# An antibody Fv against a Ruegeria dihydrodipicolinate reductase

The starting design was an antibody Fv of 232 residues, set against dihydrodipicolinate reductase from an unclassified Ruegeria, or possibly one domain of it. All structures and binding changes described here came from computation, not from experiment.

Target: MVRAIAAFMIMLTCGCRQEVTMLTQDQLAALLEQDRQITLNRAGVTGTAHVNADQSFFVEVPRLGRDTGIWWQEGDRICSRWKTFRKDQNLCAVVGQVEDGTYRGYTPGRGSYLGEFTLLP

Starting design: VH: QVQLQETGGGLVQPGGSMKISCVTSGFTFSDYWMSWVRQSPGKGLEWVAEIQNKEDGYTTYYAPSVKGRFTVSRDDSQNMVYLQMNNLRAEDTGIYYCAQQADNPSIIEYWGQGTTVTVSS VL: DIVLTQTPLTLPVSPGQRATISCRASQSLENFLGNLLNWYQQKPGQPPKLLVHAATNLASGVPARFSGSGSGTDFTLTIHPVEPEDFATYYCQQTSPTTTTFGGGTKLEIK

In silico complex, binder last:
């Protein structure tokens, strides 16, 4: 009885979770082969980014301004170098798909959550 | 070199109105966002308003304490920023600084010397 | 509303010592553009002067004895060694998508 109730409560919380399927190298390449406009979200902060097939990008957050940079792919990782944010550092992420058009970034290795992004039309 | 000079402060009764001005030089004014920040004895620094550049649509933002009473505006042809203050209260008393926001607009980089507004019977 | 709480309110130190000033935010300041917390120095009769931006970056012309650190909700300005010209009031500042706020200030006083 108690174990069944606890399992049911766990299922209810998991029922609000969306499964995350990690992108392979080829799936990531396919995602990045065309220009993308995306909404970024982390910790209640929402921004807009343009990630272009020519390996340029910029990110804009209301009132906080914008930053720009370049990206490139390393296997199943998207890597980036920013003009201002963590200047002189290469920042890499692995990408998982939550649902059609919605993705999450994680650190390579440890898999720590970085944020969620949604493709715009 | 960047220069900012505020004018138009003085004594005003509660409920009154006042317009203060800031003339700028030494930078391409039309490219930058501008702020008003005030300072009162005992309260320290308080952001009042922001006005963005032409490229970003001259968008304005206000502190909750002044929203609906104060209006920030700019004249790019004259390198001027203004603050129209209506329905003034004793708590609006202070030194009003005009400031230039940096290329990273979260930074309030260059500040004028300030103009004093005193709201008193 | 993001509240910045500075401690201490008054910090007596002697020249040559280390001064440590704290700024705590009511919620995390981290975003995709970093930790956008700035530090300012203000001397009597003068406007504030930018010292540190984005938590850790010294502004142009600021001496290396100043440093900023921290992330998320907890930020620190350190002065080591304190020089006579450093006695002033120090403010932290953040910008959110809707508002900009300052800390209440820390007055660095000669001991």
């Amino acid at each position: 009885m108690v174990r069944a109730i606890a399992a049911f409560m766990i299922m209810l919380t998991c029922g609000c979770r969306q499964e995350v399927t990690m992108l392979t190298q080829d799936q990531l390449a396919a995602l990045l082969e065309q220009d993308r406009q995306i909404t970024l979200n982390r910790a209640g902060v929402t921004g807009t980014a343009h990630v272009n097939a020519d390996q340029s990008f910029f990110v804009e957050v209301p009132r906080l301004g914008r930053d720009t940079g370049i990206w490139w792919q390393e296997g199943d990782r998207i890597c980036s170098r920013w003009k201002t944010f963590r200047k002189d550092q290469n920042l890499c992420a692995v990408v998982g798909q939550v649902e059609d058009g919605t993705y999450r970034g994680y650190t390579p290795g440890r898999g720590s959550y970085l944020g969620e992004f949604t493709l715009l039309p | 070199q960047v220069q900012l000079q505020e004018t138009g402060g003085g004594l005003v009764q509660p409920g009154g109105s006042m317009k203060i001005s800031c003339v700028t030089s030494g930078f391409t004014f039309s490219d930058y966002w501008m702020s008003w920040v005030r300072q009162s004895p005992g309260k320290g620094l308080e952001w009042v308003a922001e006005i963005q550049n032409k490229e970003d649509g001259y968008t304005t933002y206000y502190a909750p304490s002044v929203k609906g009473r104060f209006t920030v505006s700019r004249d790019d042809s004259q390198n001027m920023v203004y603050l129209q203050m209506n329905n003034l209260r004793a708590e609006d008393t202070g030194i009003y600084y005009c400031a230039q926001q940096a290329d990273n607009p979260s930074i309030i980089e260059y500040w004028g010397q300030g103009t004093t507004v005193t709201v008193s019977s | 509303d993001i509240v910045l709480t500075q401690t201490p309110l008054t910090l007596p130190v002697s020249p040559g010592q280390r001064a440590t000033i704290s700024c705590r935010a009511s919620q995390s300041l981290e975003n995709f553009l970093g930790n956008l917390l700035n530090w300012y120095q203000q001397k009597p009769g003068q406007p504030p002067k930018l010292l540190v931006h984005a938590a850790t970056n010294l502004a142009s012309g600021v001496p290396a004895r100043f440093s900023g650190s921290g992330s998320g909700t907890d930020f620190t300005l350190t002065i080591h060694p304190v020089e006579p010209e450093d006695f002033a009031t120090y403010y932290c500042q953040q910008t959110s998508p809707t508002t900009t706020t300052f800390g209440g200030g820390t007055k660095l006083e000669i001991k």

Binder residues carry H: or L: for the heavy or light chain, and target residues have no prefix. Numbering is sequential along each chain and follows no antibody scheme.

At the start, both chains surrounded the target's R63. H:E50 formed a salt bridge with it, H:W33, H:W47 and H:Y61 packed against it, and CDR-L3 supplied hydrogen bonds. Nearby, CDR-L1 laid L:F32 against L40, R42 and V59, and L:L33 against V61 and the stretch from L64 to D67.

## CDR-L2 and CDR-L3

In the first step, predicted binding stayed level given L:N57→D. Neither side chain at this CDR-L2 position made steady contact with the target, so the new charge had no obvious partner. The starting design remained the running best.

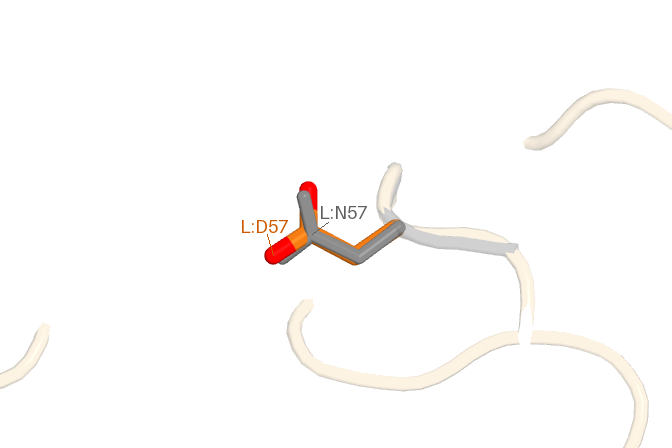
L:N57→D with no target residue near enough to draw; close-ups show old side chains in gray, new ones in orange and target residues in blue. Here and below, any dashes link polar atoms that lie close in one sampled model; the text counts only contacts that most of the models share.

The likely effect of pairing L:N57→D with L:T95→I was stronger binding, by the model's estimate. L:D57 still made no steady contact. In CDR-L3, isoleucine packed against R63 and L64 as threonine had, and L:P97 gained contact with V45. Since L:N57→D alone was neutral, the isoleucine probably supplied the gain, offering a greasier surface to L64. Both swaps entered the running best.

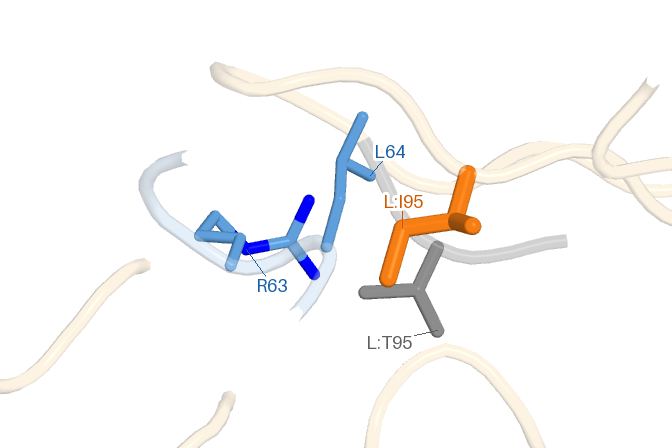
L:T95→I beside the target's R63 and L64.

## CDR-L1 beside F85

Introducing L:G34→M brought a decline in predicted binding. The glycine had only grazed F85, and with methionine the complex could not be placed confidently, leaving no reliable contacts to explain the loss. The swap was dropped.

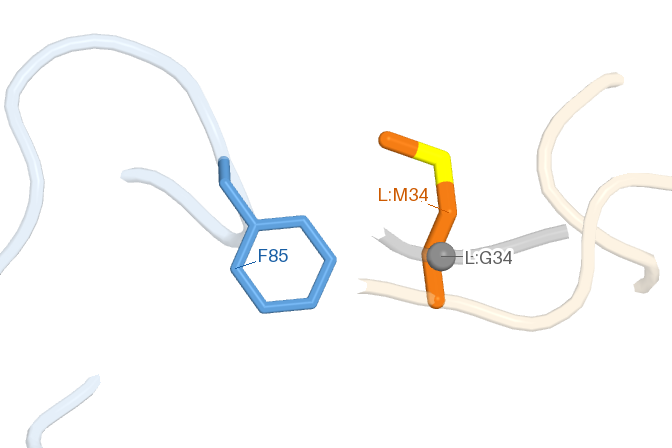
L:G34→M beside the target's F85.

In the next step, L:G34→L with L:T99→Y lowered predicted binding sharply. L:G34 had brushed F85 and the backbone of L:T99 had hydrogen-bonded to R63. The variant's pose was uncertain, and the loss could not be divided between the swaps. Neither was kept.

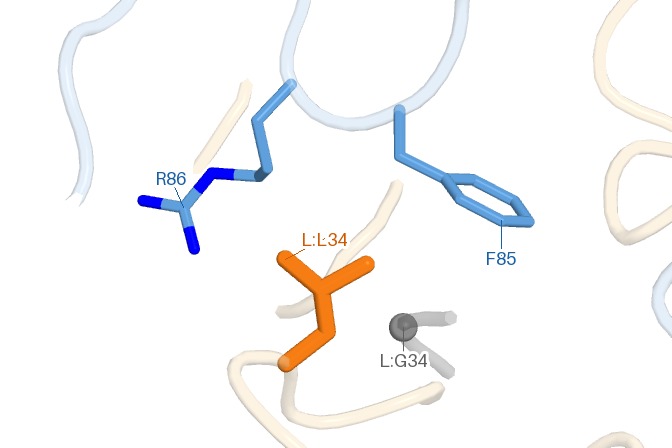
L:G34→L near the target's F85 and R86.

The model estimated that L:G34→I diminished binding, and it too was discarded. Again a light touch on F85 gave way to an unreliable pose. Glycine takes little room and allows unusual backbone angles, and CDR-L1 may have needed either property here.

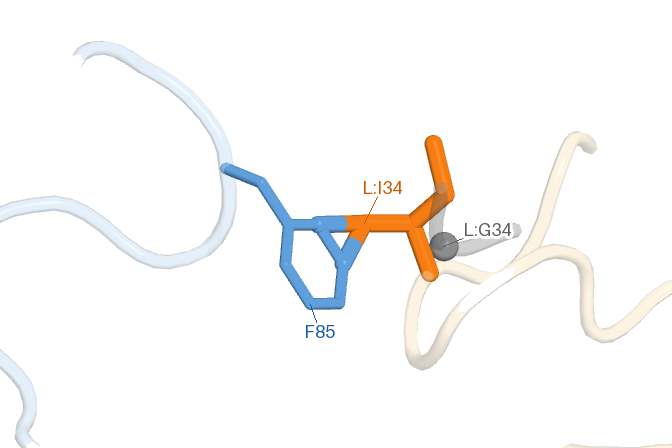
L:G34→I beside the target's F85.

## The heavy-chain loops and R42

Predicted binding rose given H:W33→T in CDR-H1. Tryptophan had packed against R63, whereas threonine made no steady contact. The H:W47 contact with R63 and the L:P97 contact with L64 also disappeared, but H:N104 reached F85, L:F32 reached N41 and L:L33 reached G65. Removing the bulky ring may have let the other loops settle more favorably. This became the running best.

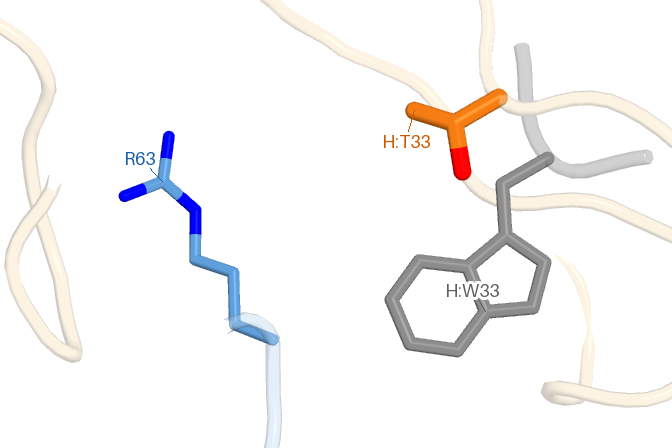
H:W33→T near the target's R63.

The modelled effect of H:S106→T with L:E30→D was stronger binding. In CDR-H3, serine had only skimmed L64, while threonine, with its extra methyl group, packed against L64 and F85. In CDR-L1, the shorter acid kept the salt bridge to R42 and traded packing there for a backbone hydrogen bond. H:E55 also gained a salt bridge to R66. Either swap could have helped, and both were carried forward.

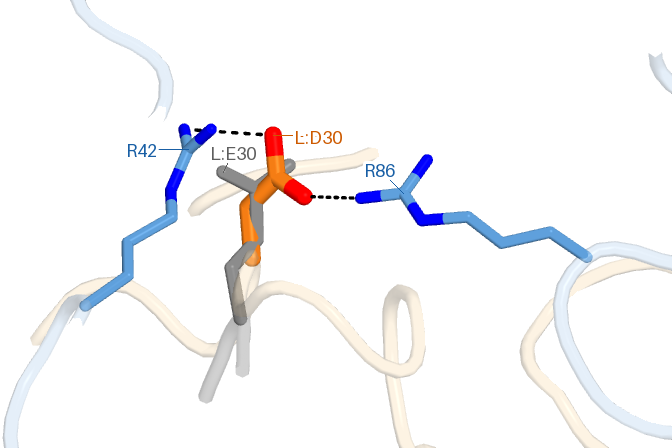
L:E30→D with the target's R42 and R86.

Introducing H:E50→K with L:D30→S produced a steep decline in predicted binding. The two acids had formed salt bridges to R63 and R42, respectively, and the variant had no trustworthy pose. Losing both pairings and putting a positive charge near R63 plausibly hurt, though the separate costs were unknown. The acids stayed.

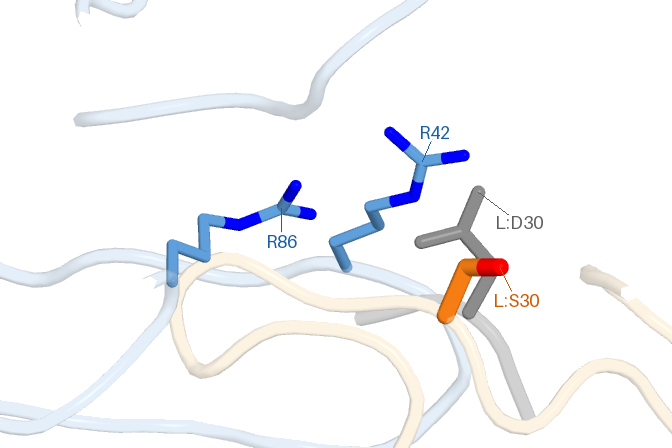
L:D30→S with the target's R42 and R86.

Here H:Q52→D in CDR-H2 lowered predicted binding and was set aside. Glutamine had just reached R63, and the shorter aspartate made no steady contact. An acid near an arginine evidently did not guarantee a salt bridge, although so faint a lost contact hardly explained the result.

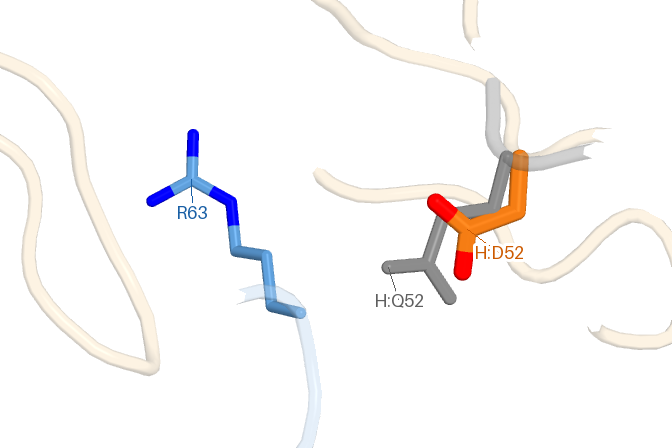
H:Q52→D near the target's R63.

The model estimated that H:P105→T with H:T106→W greatly diminished binding. Proline had packed against L64 and G65, and threonine against L64 and F85. Their replacements merely grazed T84 and L64, respectively, while H:N104 lost F85 and CDR-L1 lost hydrogen bonds to R42 and R86. A looser backbone, an oversized ring or both may have unseated CDR-H3. The running best was unchanged.

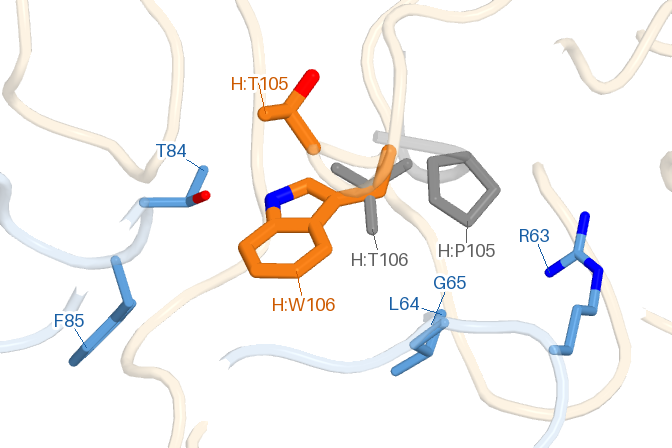
H:P105→T and H:T106→W with the target's R63, L64, G65, T84 and F85.

## R63 and the hydrophobic patch

Predicted binding stayed level given L:T99→Q. Both residues hydrogen-bonded to R63 through the backbone, which probably explains why this change of side chain mattered little. Threonine was retained.

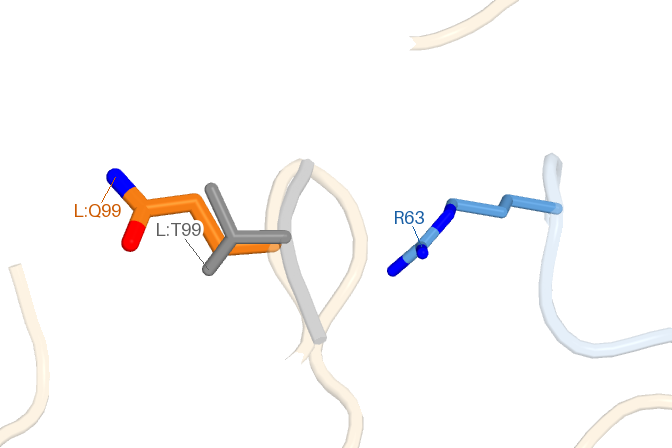
L:T99→Q beside the target's R63.

The expected effect of L:F32→K was much weaker binding. In the running best, the phenylalanine packed against L40, V45, T46 and V61, and its backbone hydrogen-bonded to R86. Lysine only brushed F85, and CDR-H3 lost packing on L64 and F85. A flexible, charged chain was presumably a poor substitute for a ring on this largely nonpolar surface, and it was rejected.

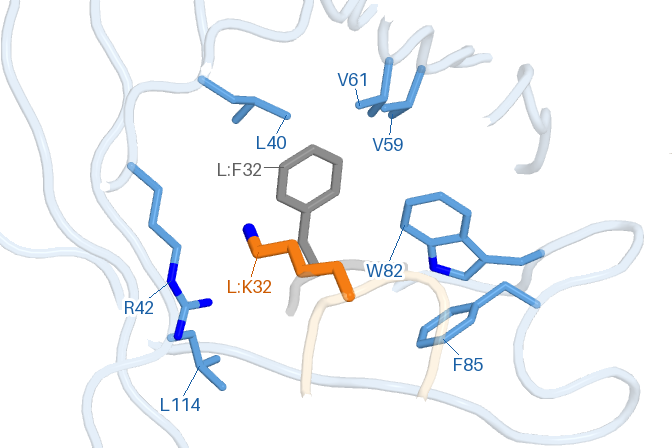
L:F32→K with the target's L40, R42, V59, V61, W82, F85 and L114.

Introducing L:G34→D with L:T100→N gave a large decline in predicted binding. The glycine had lightly touched R86 and the threonine had hydrogen-bonded to R63, but the variant yielded no dependable pose. The result fitted the earlier losses at L:G34 without isolating that position. Neither swap was kept.

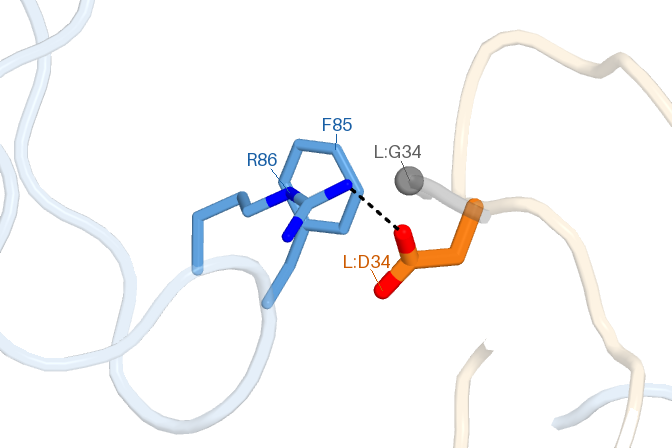
L:G34→D near the target's F85 and R86.

Here L:T100→E lowered predicted binding sharply. Threonine's hydrogen bond to R63 became a salt bridge, which looked attractive, while H:P105 lost its packing on L64. The contacts did not fully explain the drop. R63 already had H:E50 as a partner, and a second, longer side chain carrying charge may have been costly to accommodate. Threonine stayed.

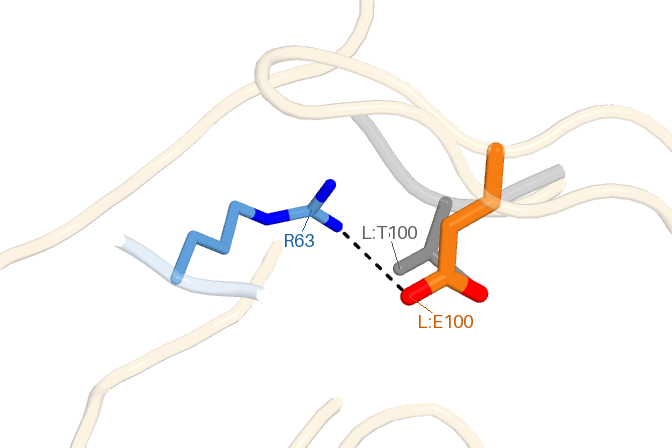
L:T100→E beside the target's R63.

## CDR-L1 from W82 to R42

The model estimated that L:L33→W left binding about the same. Leucine had packed against V61, L64, W82 and F85. Tryptophan kept these, added V59, R66 and D67, and hydrogen-bonded to the L64 backbone. However, H:N104 and H:T106 lost F85, and L:D30 lost its backbone hydrogen bond to R42. The gains and losses apparently cancelled, and leucine remained.

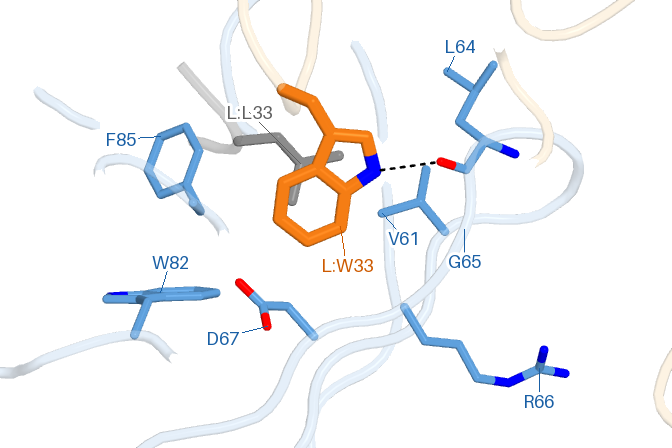
L:L33→W with the target's V61, L64, G65, R66, D67, W82 and F85.

Predicted binding dropped steeply given L:L33→D. Aspartate made only glancing contact with V61, L64 and F85, where leucine had packed. The pose shifted, CDR-H3 lost its hold on F85, and L:N31 lost its backbone hydrogen bond to R86. Taken with the tryptophan result, this suggested a site that accepted different hydrophobic shapes but not a small charged group. The swap was dropped.

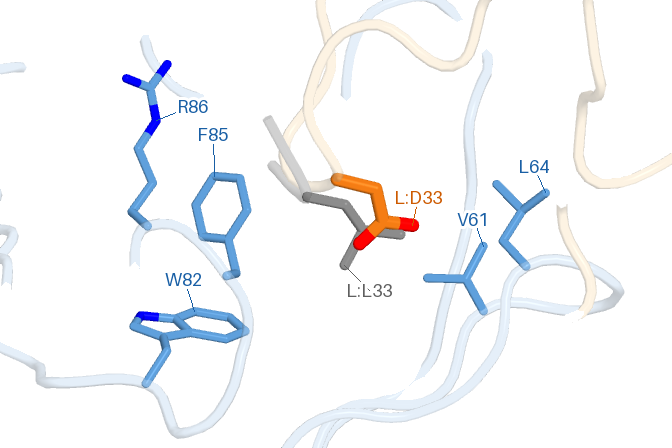
L:L33→D with the target's V61, L64, W82, F85 and R86.

The predicted effect of L:N31→D was much stronger binding. Asparagine had packed against V45 and bonded to R86 through its backbone. Aspartate instead packed against R42 and formed a salt bridge with it, as the pose shifted. L:D30 gave up its own bridge to R42 and gained a hydrogen bond to S112, L:F32 reached G105, and H:N104 bonded to the T84 backbone. These changes apparently outweighed losing the H:E55 bridge to R66 and the H:P105 contact with G65. The swap joined the running best.

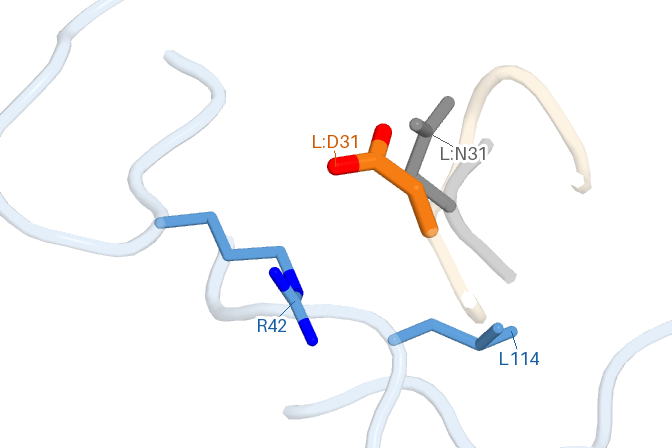
L:N31→D with the target's R42 and L114.

## What the target wants

That design was the best overall, with a confidently modelled interface and far better predicted binding than the start. It carried H:W33→T, H:S106→T, L:E30→D, L:N31→D, L:N57→D and L:T95→I.

Final design: VH: QVQLQETGGGLVQPGGSMKISCVTSGFTFSDYTMSWVRQSPGKGLEWVAEIQNKEDGYTTYYAPSVKGRFTVSRDDSQNMVYLQMNNLRAEDTGIYYCAQQADNPTIIEYWGQGTTVTVSS VL: DIVLTQTPLTLPVSPGQRATISCRASQSLDDFLGNLLNWYQQKPGQPPKLLVHAATDLASGVPARFSGSGSGTDFTLTIHPVEPEDFATYYCQQISPTTTTFGGGTKLEIK

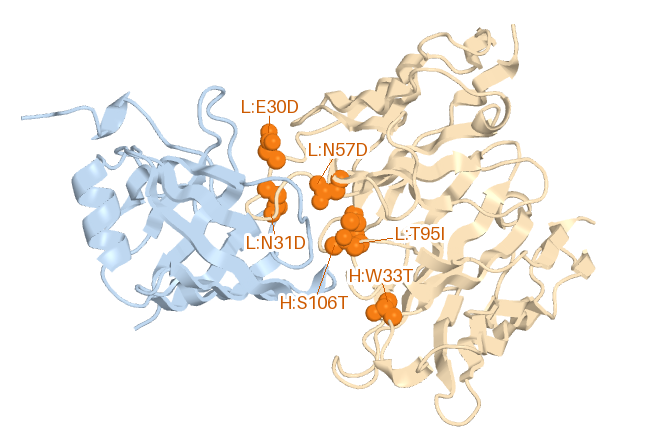
The whole final complex, with the target in pale blue, the binder in pale orange and side chains that differ from the start as orange spheres.

The predictions favored well-placed acids facing the target's arginines: H:E50 for R63, L:D31 for R42 and, in the final pose, L:D30 for R110. That pose also brought L:D57 against the loop from R86 to Q89, although its value there was never tested separately. Around R63, they favored threonine's hydrogen bond at L:T100, a hydrophobic side chain at L:I95 and a small one at H:T33.

The nonpolar surfaces called for matching side chains. The aromatic L:F32 ended up against L40 and the strand from L114 to F117, while L:L33, where tryptophan was also tolerated, covered V59, V61, L64, W82 and F85. The compact H:T106 met L64 and F85 from the heavy-chain side.

The predictions argued against charge at L:F32 or L:L33, replacing L:G34, and adding acids near R63 at H:Q52 or L:T100. They also disfavored removing the H:E50 and L:D30 acids together, or trading H:P105 and H:T106 for threonine and tryptophan.